The target is the archaeal 50S ribosomal protein L18e, and the binder is a nanobody, numbered sequentially along its chain.

Target sequence: MTKTNKEVLQMITNLKNMESKLISRVADEISRTGKKGREVNLTRLNRFTKENETIIVPGKVLGGGDIDHKITISALKFSRGALSKLEKSGSKIVPLYELMKEPVQGKKIRIIG

Starting nanobody: QVQLVESGGGSVQAGGSLRLSCAASGSSFRFILMGWYRQAPGKQRELVAAISSRGSTDYADFVKGRFTISRDNAKNTVYLQMNSLKPEDTAVYYCKALALPYSNPDELYGYWGQGTQVTVSS

Predicted starting complex, target first:
Amino acid sequence: MTKTNKEVLQMITNLKNMESKLISRVADEISRTGKKGREVNLTRLNRFTKENETIIVPGKVLGGGDIDHKITISALKFSRGALSKLEKSGSKIVPLYELMKEPVQGKKIRIIG
Amino acid sequence: QVQLVESGGGSVQAGGSLRLSCAASGSSFRFILMGWYRQAPGKQRELVAAISSRGSTDYADFVKGRFTISRDNAKNTVYLQMNSLKPEDTAVYYCKALALPYSNPDELYGYWGQGTQVTVSS
Repeated sequence: MTKTNKEVLQMITNLKNMESKLISRVADEISRTGKKGREVNLTRLNRFTKENETIIVPGKVLGGGDIDHKITISALKFSRGALSKLEKSGSKIVPLYELMKEPVQGKKIRIIG
Repeated sequence: QVQLVESGGGSVQAGGSLRLSCAASGSSFRFILMGWYRQAPGKQRELVAAISSRGSTDYADFVKGRFTISRDNAKNTVYLQMNSLKPEDTAVYYCKALALPYSNPDELYGYWGQGTQVTVSS
């Protein structure tokens, strides 16, 4: 049982490391100017997304403003305020690793940045 | 549209090697990330390796230096050289690409290949 607990903890750590690398990789590929850590607040997300869209923010999501519909979103970082408001809107915060596992051909993922 | 065509799978003895290839079609797209996932029976699909259009690579920890991902941007083809294969590497290997259309660079599209079986016997 001790060995099994260590294996589970290591697996969780590996998934978190992989998520950080993958989302940072996508952000680097999207950025032409080398700008990393772009900041997007909820007002911008609310304005430019529709209910049930799948979103990547190649940077940090900030809690400024509100969002009035649910989205599925992955980002490099989320502020505590953003997490709270996204949960209240019914939105799903999903690691990029999990988004990439979906077996859907031609899945559209919008980039908000 | 984008199609991913995989090849190179098969059966080998433990300790053996295989080289997987995946060619992406679609001249209207930039393939910003390409890579390989694998799925063993009864398991979730898991990332093996990924490579960006600029050649940056990421590997899952279970690879432990045994696999090498590479890419030929002129052919939009990604390769996975698999060495020192173990029975636990037995799975269907799927090519994955994230594609960005030149006409609408605010939208990413994910595509999968059909999968190629890799079987490693002890």

None of these binders was made or tested, so every structure and binding effect below is a computed prediction.

## Step 1: I32T + D58N

In the binder's CDR1, I32 packs against target E29. In CDR2, D58 lies against target K21 and forms a salt bridge with R25.

Predicted affinity increases, and both swaps are carried forward. T32 and N58 keep the packing, but the salt bridge goes. Binder S53 and T57 gain backbone hydrogen bonds to target E29 and R25, respectively. A better fit of CDR2 along this helix may outweigh the lost charge pair, though neither swap can be credited alone.

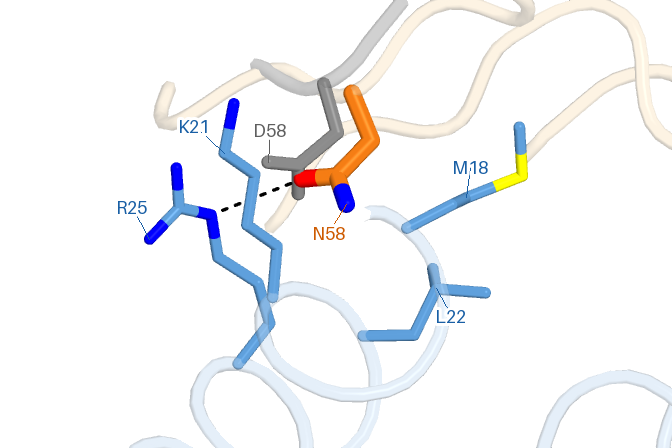
D58N beside target K21 and R25, with the old side chain gray, the new one orange and target residues blue. Dashes in these pictures mark polar contacts in a single prediction; some don't hold up in repeat predictions, and the text doesn't count them.

## Step 2: S56D + P105H + D106E + Y109P

Binder S56 rests on target R25. In CDR3, P105 grazes target I111, D106 pairs its backbone with I111 and its charge with K36, and Y109 lies against K108.

The variant is predicted to bind much worse, and the model cannot place it reliably. Proline is a plausible cause, since it lacks an amide hydrogen and could distort the stretch of CDR3 that pairs with a target strand.

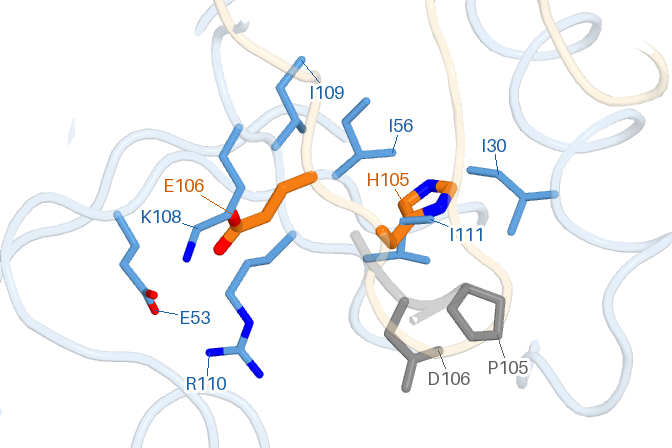
D106E and P105H near target R110 and I111, overlaid on the earlier pose.

## Step 3: R30S + R54I + E107M + Y111H

Binder R30 forms a salt bridge with target E29, while R54 hydrogen-bonds to the backbone of D28 and sits against the like-charged target R32. Binder E107 contacts target K108, and Y111 covers Q105 and G106.

The calculation strongly disfavors the set and finds no dependable binding mode. Removing both arginines' polar contacts may cost more than relieving charge repulsion gains.

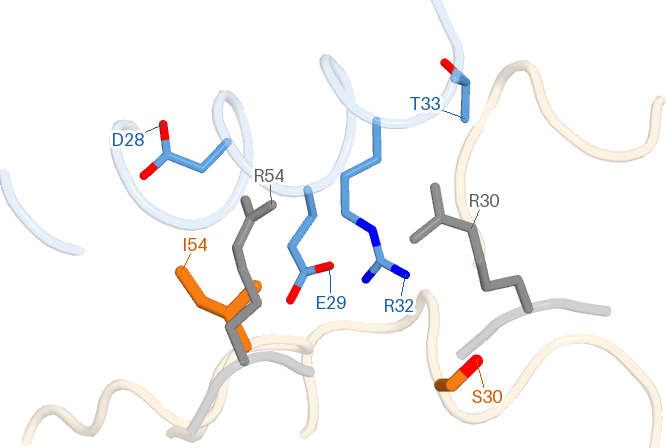
R54I and R30S near target D28, E29 and R32, overlaid on the earlier pose.

## Step 4: S52K + S53R + Y59N + Y109Q

Binder S52 packs on target E29, and S53 hydrogen-bonds to E29 and R32. Binder Y59 brushes target M18, and Y109 leans on K108.

Predicted affinity decreases sharply, leaving the complex uncertain. Lysine and arginine might seem good partners for a glutamate, but they may be too long for the serines' places, with the target's R25 and R32 nearby.

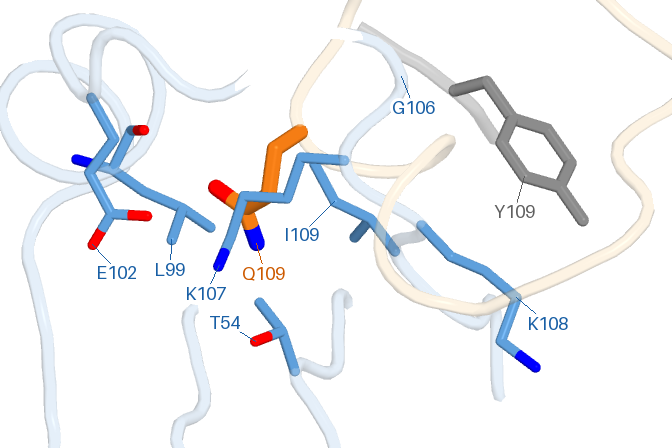
Y109Q near target K107 and K108, overlaid on the earlier pose.

## Step 5: T57A + L98Q

The backbone of binder T57 hydrogen-bonds to target R25, and L98, in CDR3, packs against target M100.

This pair is predicted to bind far worse, with no trustworthy placement. Alanine can still make a backbone bond, so suspicion falls more on the polar glutamine facing a methionine, although the swaps are not separated.

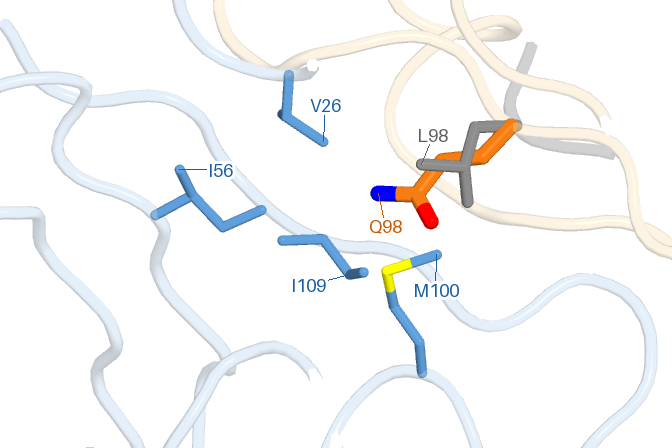
L98Q near target V26 and M100, overlaid on the earlier pose.

## Step 6: L98I + L108F

Binder L98 contacts target M100. Binder L108 pairs its backbone with target I109 and sets its side chain against I109 and I111.

The calculation disfavors the change by a wide margin and settles on no reliable arrangement. Both positions remain hydrophobic, which suggests that shape matters too: isoleucine branches closer to the backbone, and phenylalanine is bulkier and more rigid.

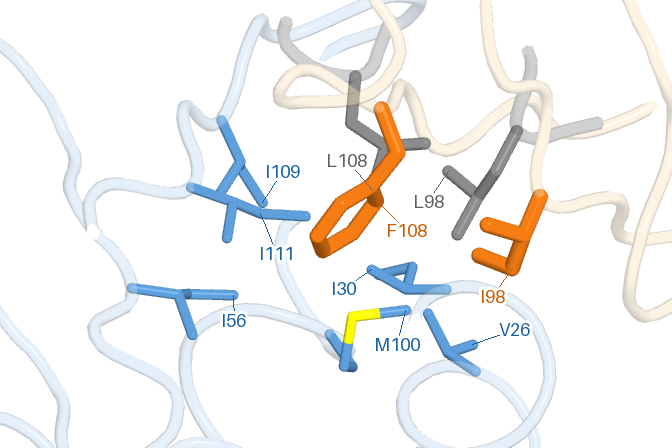
L108F and L98I with target V26, M100, I109 and I111.

## Step 7: S53H + R54K + E107W + L108Y

Binder S53 hydrogen-bonds to target E29 and R32, and R54 to the backbone of D28. Binder E107 touches target K108, while L108 nestles against I109 and I111.

Predicted affinity decreases greatly, and the binder's position becomes unclear. Rings replace smaller side chains in both CDR2 and CDR3, so crowding in either loop could be responsible.

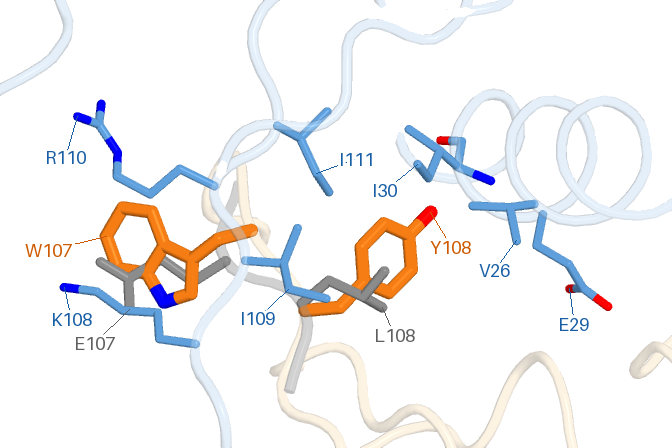
L108Y and E107W near target K108, I109 and I111, overlaid on the earlier pose.

## Step 8: S52A + N58L + L98G + L108F

Binder S52 and N58 meet target E29 and K21, respectively. Binder L98 lies on target M100, and L108 on I109 and I111.

The design is predicted to bind much worse and cannot be positioned with confidence. Glycine removes the side chain that met M100, and a larger ring at binder position 108 apparently does not compensate.

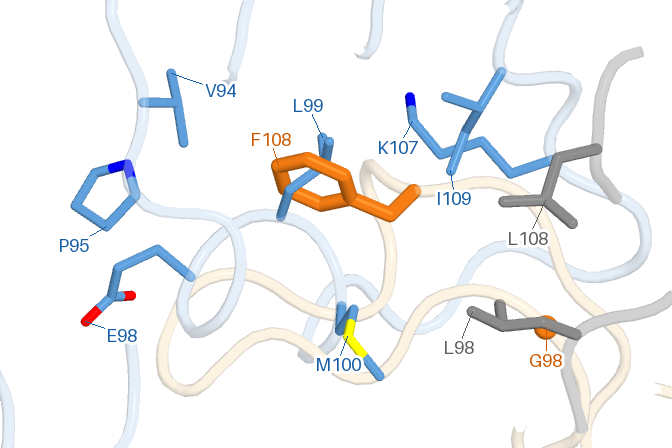
L108F and L98G with target L99, M100 and I109, overlaid on the earlier pose.

## Step 9: T32V + S56D + L98N + L100W

Binder T32 packs against target E29, S56 against R25 and L98 against M100. Binder L100 only skims target T33 and I111.

These swaps are heavily disfavored by the calculation, which yields no credible complex. As in step 5, a polar amide replaces binder L98, though the bulky tryptophan or the other swaps could also contribute.

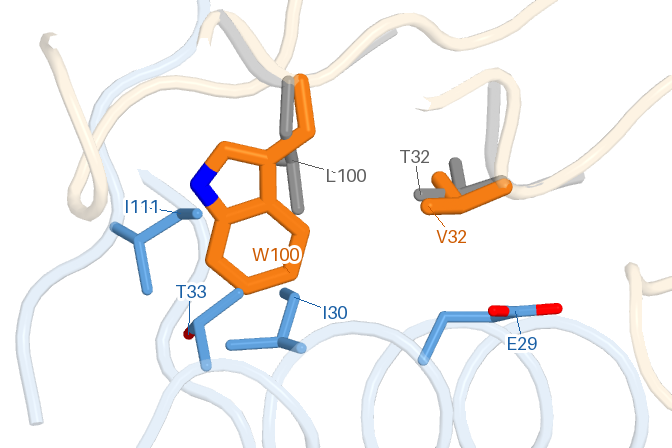
L100W and T32V near target E29, T33 and I111, overlaid on the earlier pose.

## Step 10: T32R + S103R + E107Y + G110T

Binder T32 rests on target E29, and S103 has no lasting target contact. Binder E107 lies against target K108, and G110 pairs its backbone with G106 and K107.

Predicted affinity increases greatly, making this the best design so far, with all four swaps carried forward. Binder R32 hydrogen-bonds to the backbone of target E29. Y107 spans target K108 and R110 and hydrogen-bonds to R110. T110 keeps the backbone pairing, and R103 makes no steady contact.

Elsewhere, binder L33 gains a backbone hydrogen bond to target E29, S52 reaches R25 and L98 reaches V26, while binder R30 loses its bonds to E29. Tyrosine plausibly suits the long stems of lysine and arginine, and threonine favors an extended strand, but no swap's contribution is isolated.

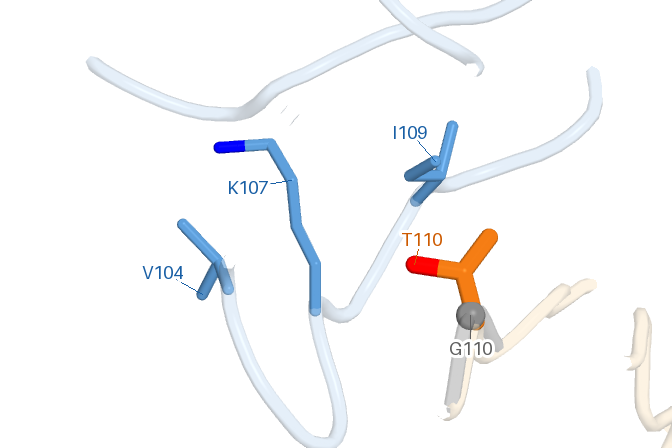
G110T beside target V104, K107 and I109.

## Step 11: L108Y + Y111L

Binder L108 now fits against target I30, I109 and I111, and Y111 covers target Q105 and G106.

Against the best design so far, the pair is predicted to bind far worse, without a secure binding mode. Tyrosine may crowd the isoleucines and bury its hydroxyl, while leucine gives up a flat surface over the target loop.

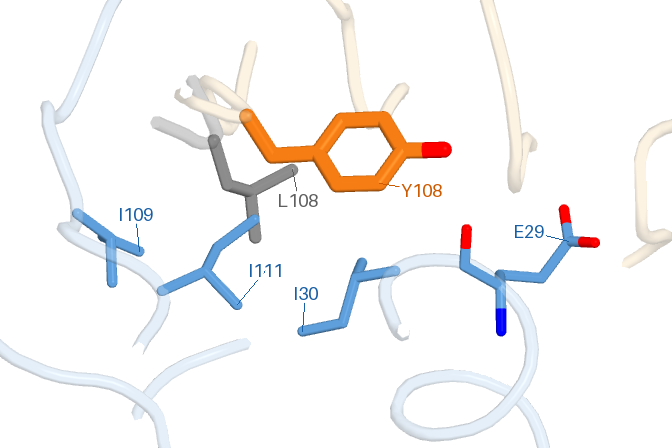
L108Y near target I30, I109 and I111, overlaid on the earlier pose.

## Step 12: R32I + Y102R + D106N + Y107E

Binder R32 hydrogen-bonds to target E29, and Y102 has no steady partner. Binder D106 forms a salt bridge with the target's R32, and Y107 lies across K108 and R110.

Predicted affinity decreases steeply. I32 only packs on target E29, and N106 keeps its backbone bond to I111 but loses the salt bridge. E107 forms a salt bridge with target K108 but gives up R110. Binder L33 and S53 lose backbone bonds to E29, although R30 regains one. Undoing much of the network from step 10 probably outweighs the new charge pair.

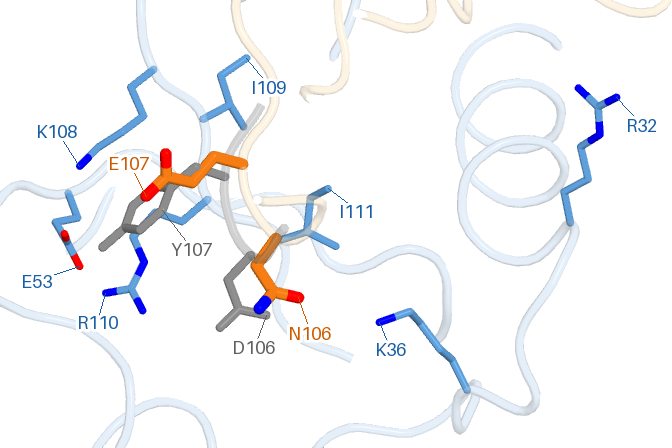
Y107E and D106N with target R32, K108, R110 and I111.

## Step 13: L33I + Y111Q

Binder L33 makes a backbone hydrogen bond to target E29, and Y111 lies over Q105 and G106.

The calculation strongly disfavors the pair and leaves its placement unresolved. Isoleucine might shift the CDR1 backbone, and glutamine removes the ring at binder position 111, but the contacts do not single out a cause.

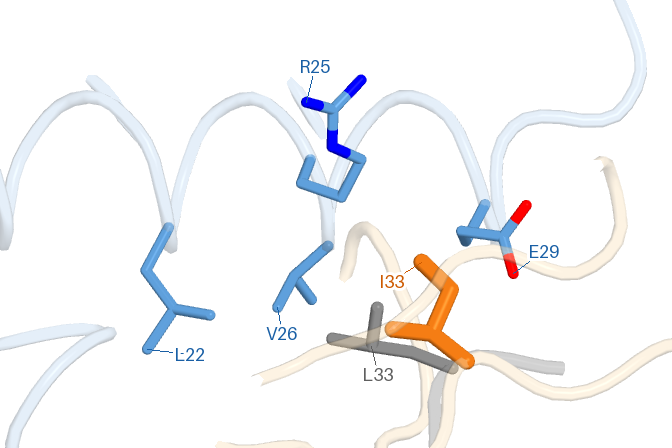
L33I near target R25, V26 and E29, overlaid on the earlier pose.

## Step 14: R32Y + L100F + Y107H + L108G

Binder R32 bonds to target E29, and L100 lightly touches E29 and I111. Binder Y107 engages target K108 and R110, while L108 sits among I30, I109 and I111.

The variant is predicted to bind much worse, with no convincing complex. Glycine would leave the isoleucines uncovered and loosen the paired strand, and histidine may fall short of target R110.

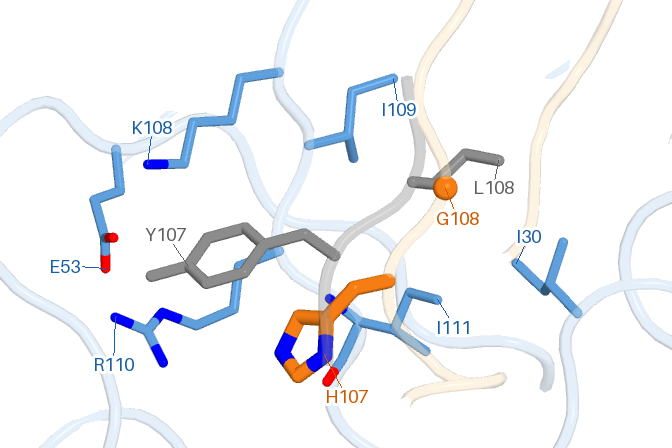
Y107H and L108G near target I30, K108, I109 and R110, overlaid on the earlier pose.

## Step 15: Y59Q + L108D

Binder Y59 makes only glancing contact with target M18, whereas L108 packs against I30, I109 and I111.

Predicted affinity decreases markedly, and no reliable orientation emerges. Aspartate is the likelier cause, because burying a charge among isoleucines strips away its water without offering a partner.

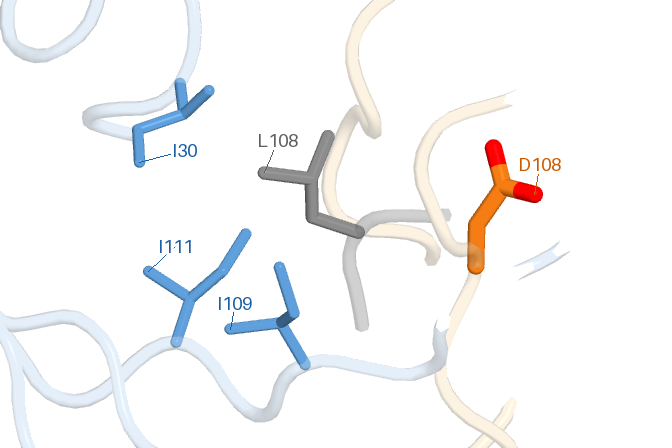
L108D near target I30, I109 and I111, overlaid on the earlier pose.

## Step 16: K96F + L98P + P105F + Y107L

Binder K96 hydrogen-bonds to the backbone of target M100, and L98 packs on V26 and M100. Binder P105 grazes target R32 and I111, and Y107 hydrogen-bonds to R110.

The set is strongly disfavored by the calculation, and its docking is uncertain. Phenylalanine and leucine cannot supply the side-chain hydrogen bonds they replace, and moving a proline may reshape CDR3.

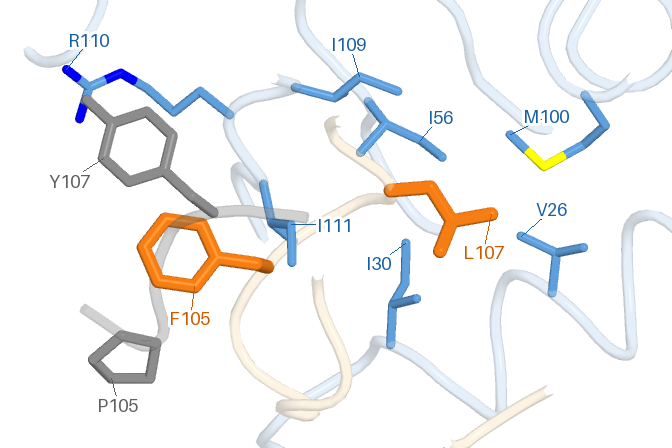
Y107L and P105F with target R110 and I111, overlaid on the earlier pose.

## Step 17: L98I + P105I

Binder L98 bridges target V26 and M100, while P105 sits at the fringe of target R32 and I111.

This design is predicted to bind worse. I98 keeps V26 but loses M100, and I105 packs on target R32. Binder N58 gains contact with target K21, but S52 leaves R25, and L33 and S53 lose backbone bonds to E29. Leucine's shape seems better suited to reaching across the patch. Since L98I allows a defined complex here, L108F may have been the greater problem in step 6, though the backgrounds differ.

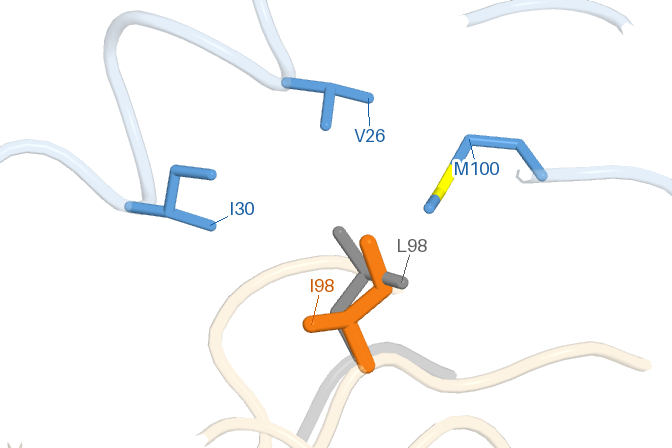
L98I with target V26, I30 and M100.

## Step 18: L33S + T57S + L108V + Y109H

Binder L33 bonds through its backbone to target E29, and T57 brushes R25. Binder L108 contacts target I30, I109 and I111, and Y109 rests on K108.

Predicted affinity decreases substantially, with no well-defined complex. Every side chain shrinks, which may leave gaps, particularly where valine faces the isoleucines.

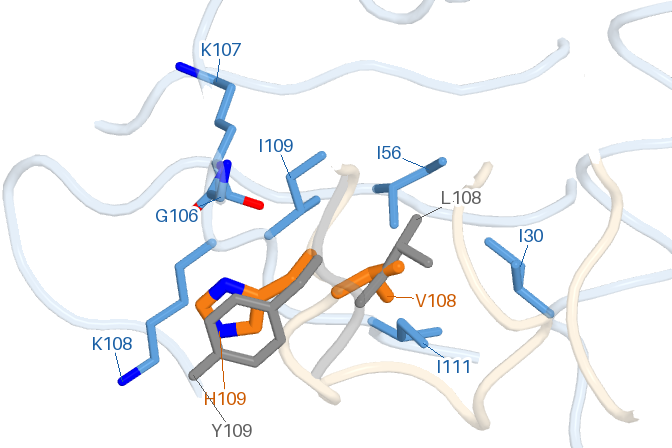
L108V and Y109H near target I30, K108, I109 and I111, overlaid on the earlier pose.

## What the target wants

The best design overall comes from step 10 and carries I32R + D58N + S103R + E107Y + G110T relative to the start. It is predicted to bind far better, with a confidently modelled interface.

Final nanobody: QVQLVESGGGSVQAGGSLRLSCAASGSSFRFRLMGWYRQAPGKQRELVAAISSRGSTNYADFVKGRFTISRDNAKNTVYLQMNSLKPEDTAVYYCKALALPYRNPDYLYTYWGQGTQVTVSS

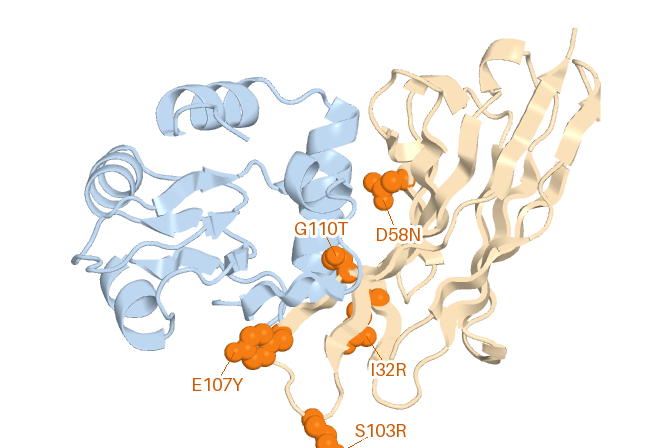
The final complex, with the target pale blue, the binder pale orange and side chains that differ from the start as orange spheres.

The predictions favor an extended CDR3 whose positions 106, 108 and 110 pair their backbones with the target between G106 and I111. Along this strand they favor aspartate at 106 for target R32, threonine at 110, and tyrosines at 107, 109 and 111 over target R110, K108 and the Q105 loop. Binder L108 suits target I30, I109 and I111, and L98 suits V26 and M100. Every variant replacing either leucine is disfavored, though always alongside other swaps.

Against the target's R25 and E29, the favored binder has arginine at 32, leucine at 33, small serines at 52, 53 and 56, and asparagine at 58. Binder K96 bonds to the backbone of target M100. Framework Y37, L47 and W112, never varied, cover target K101, L22 and the loop from E102 to Q105.

The calculations argue against proline within the paired strand, bulky replacements for the CDR2 serines, and polar, aromatic or undersized substitutes for L98 and L108. They appear to reward close packing and backbone hydrogen bonds more than simply matching the target's charges.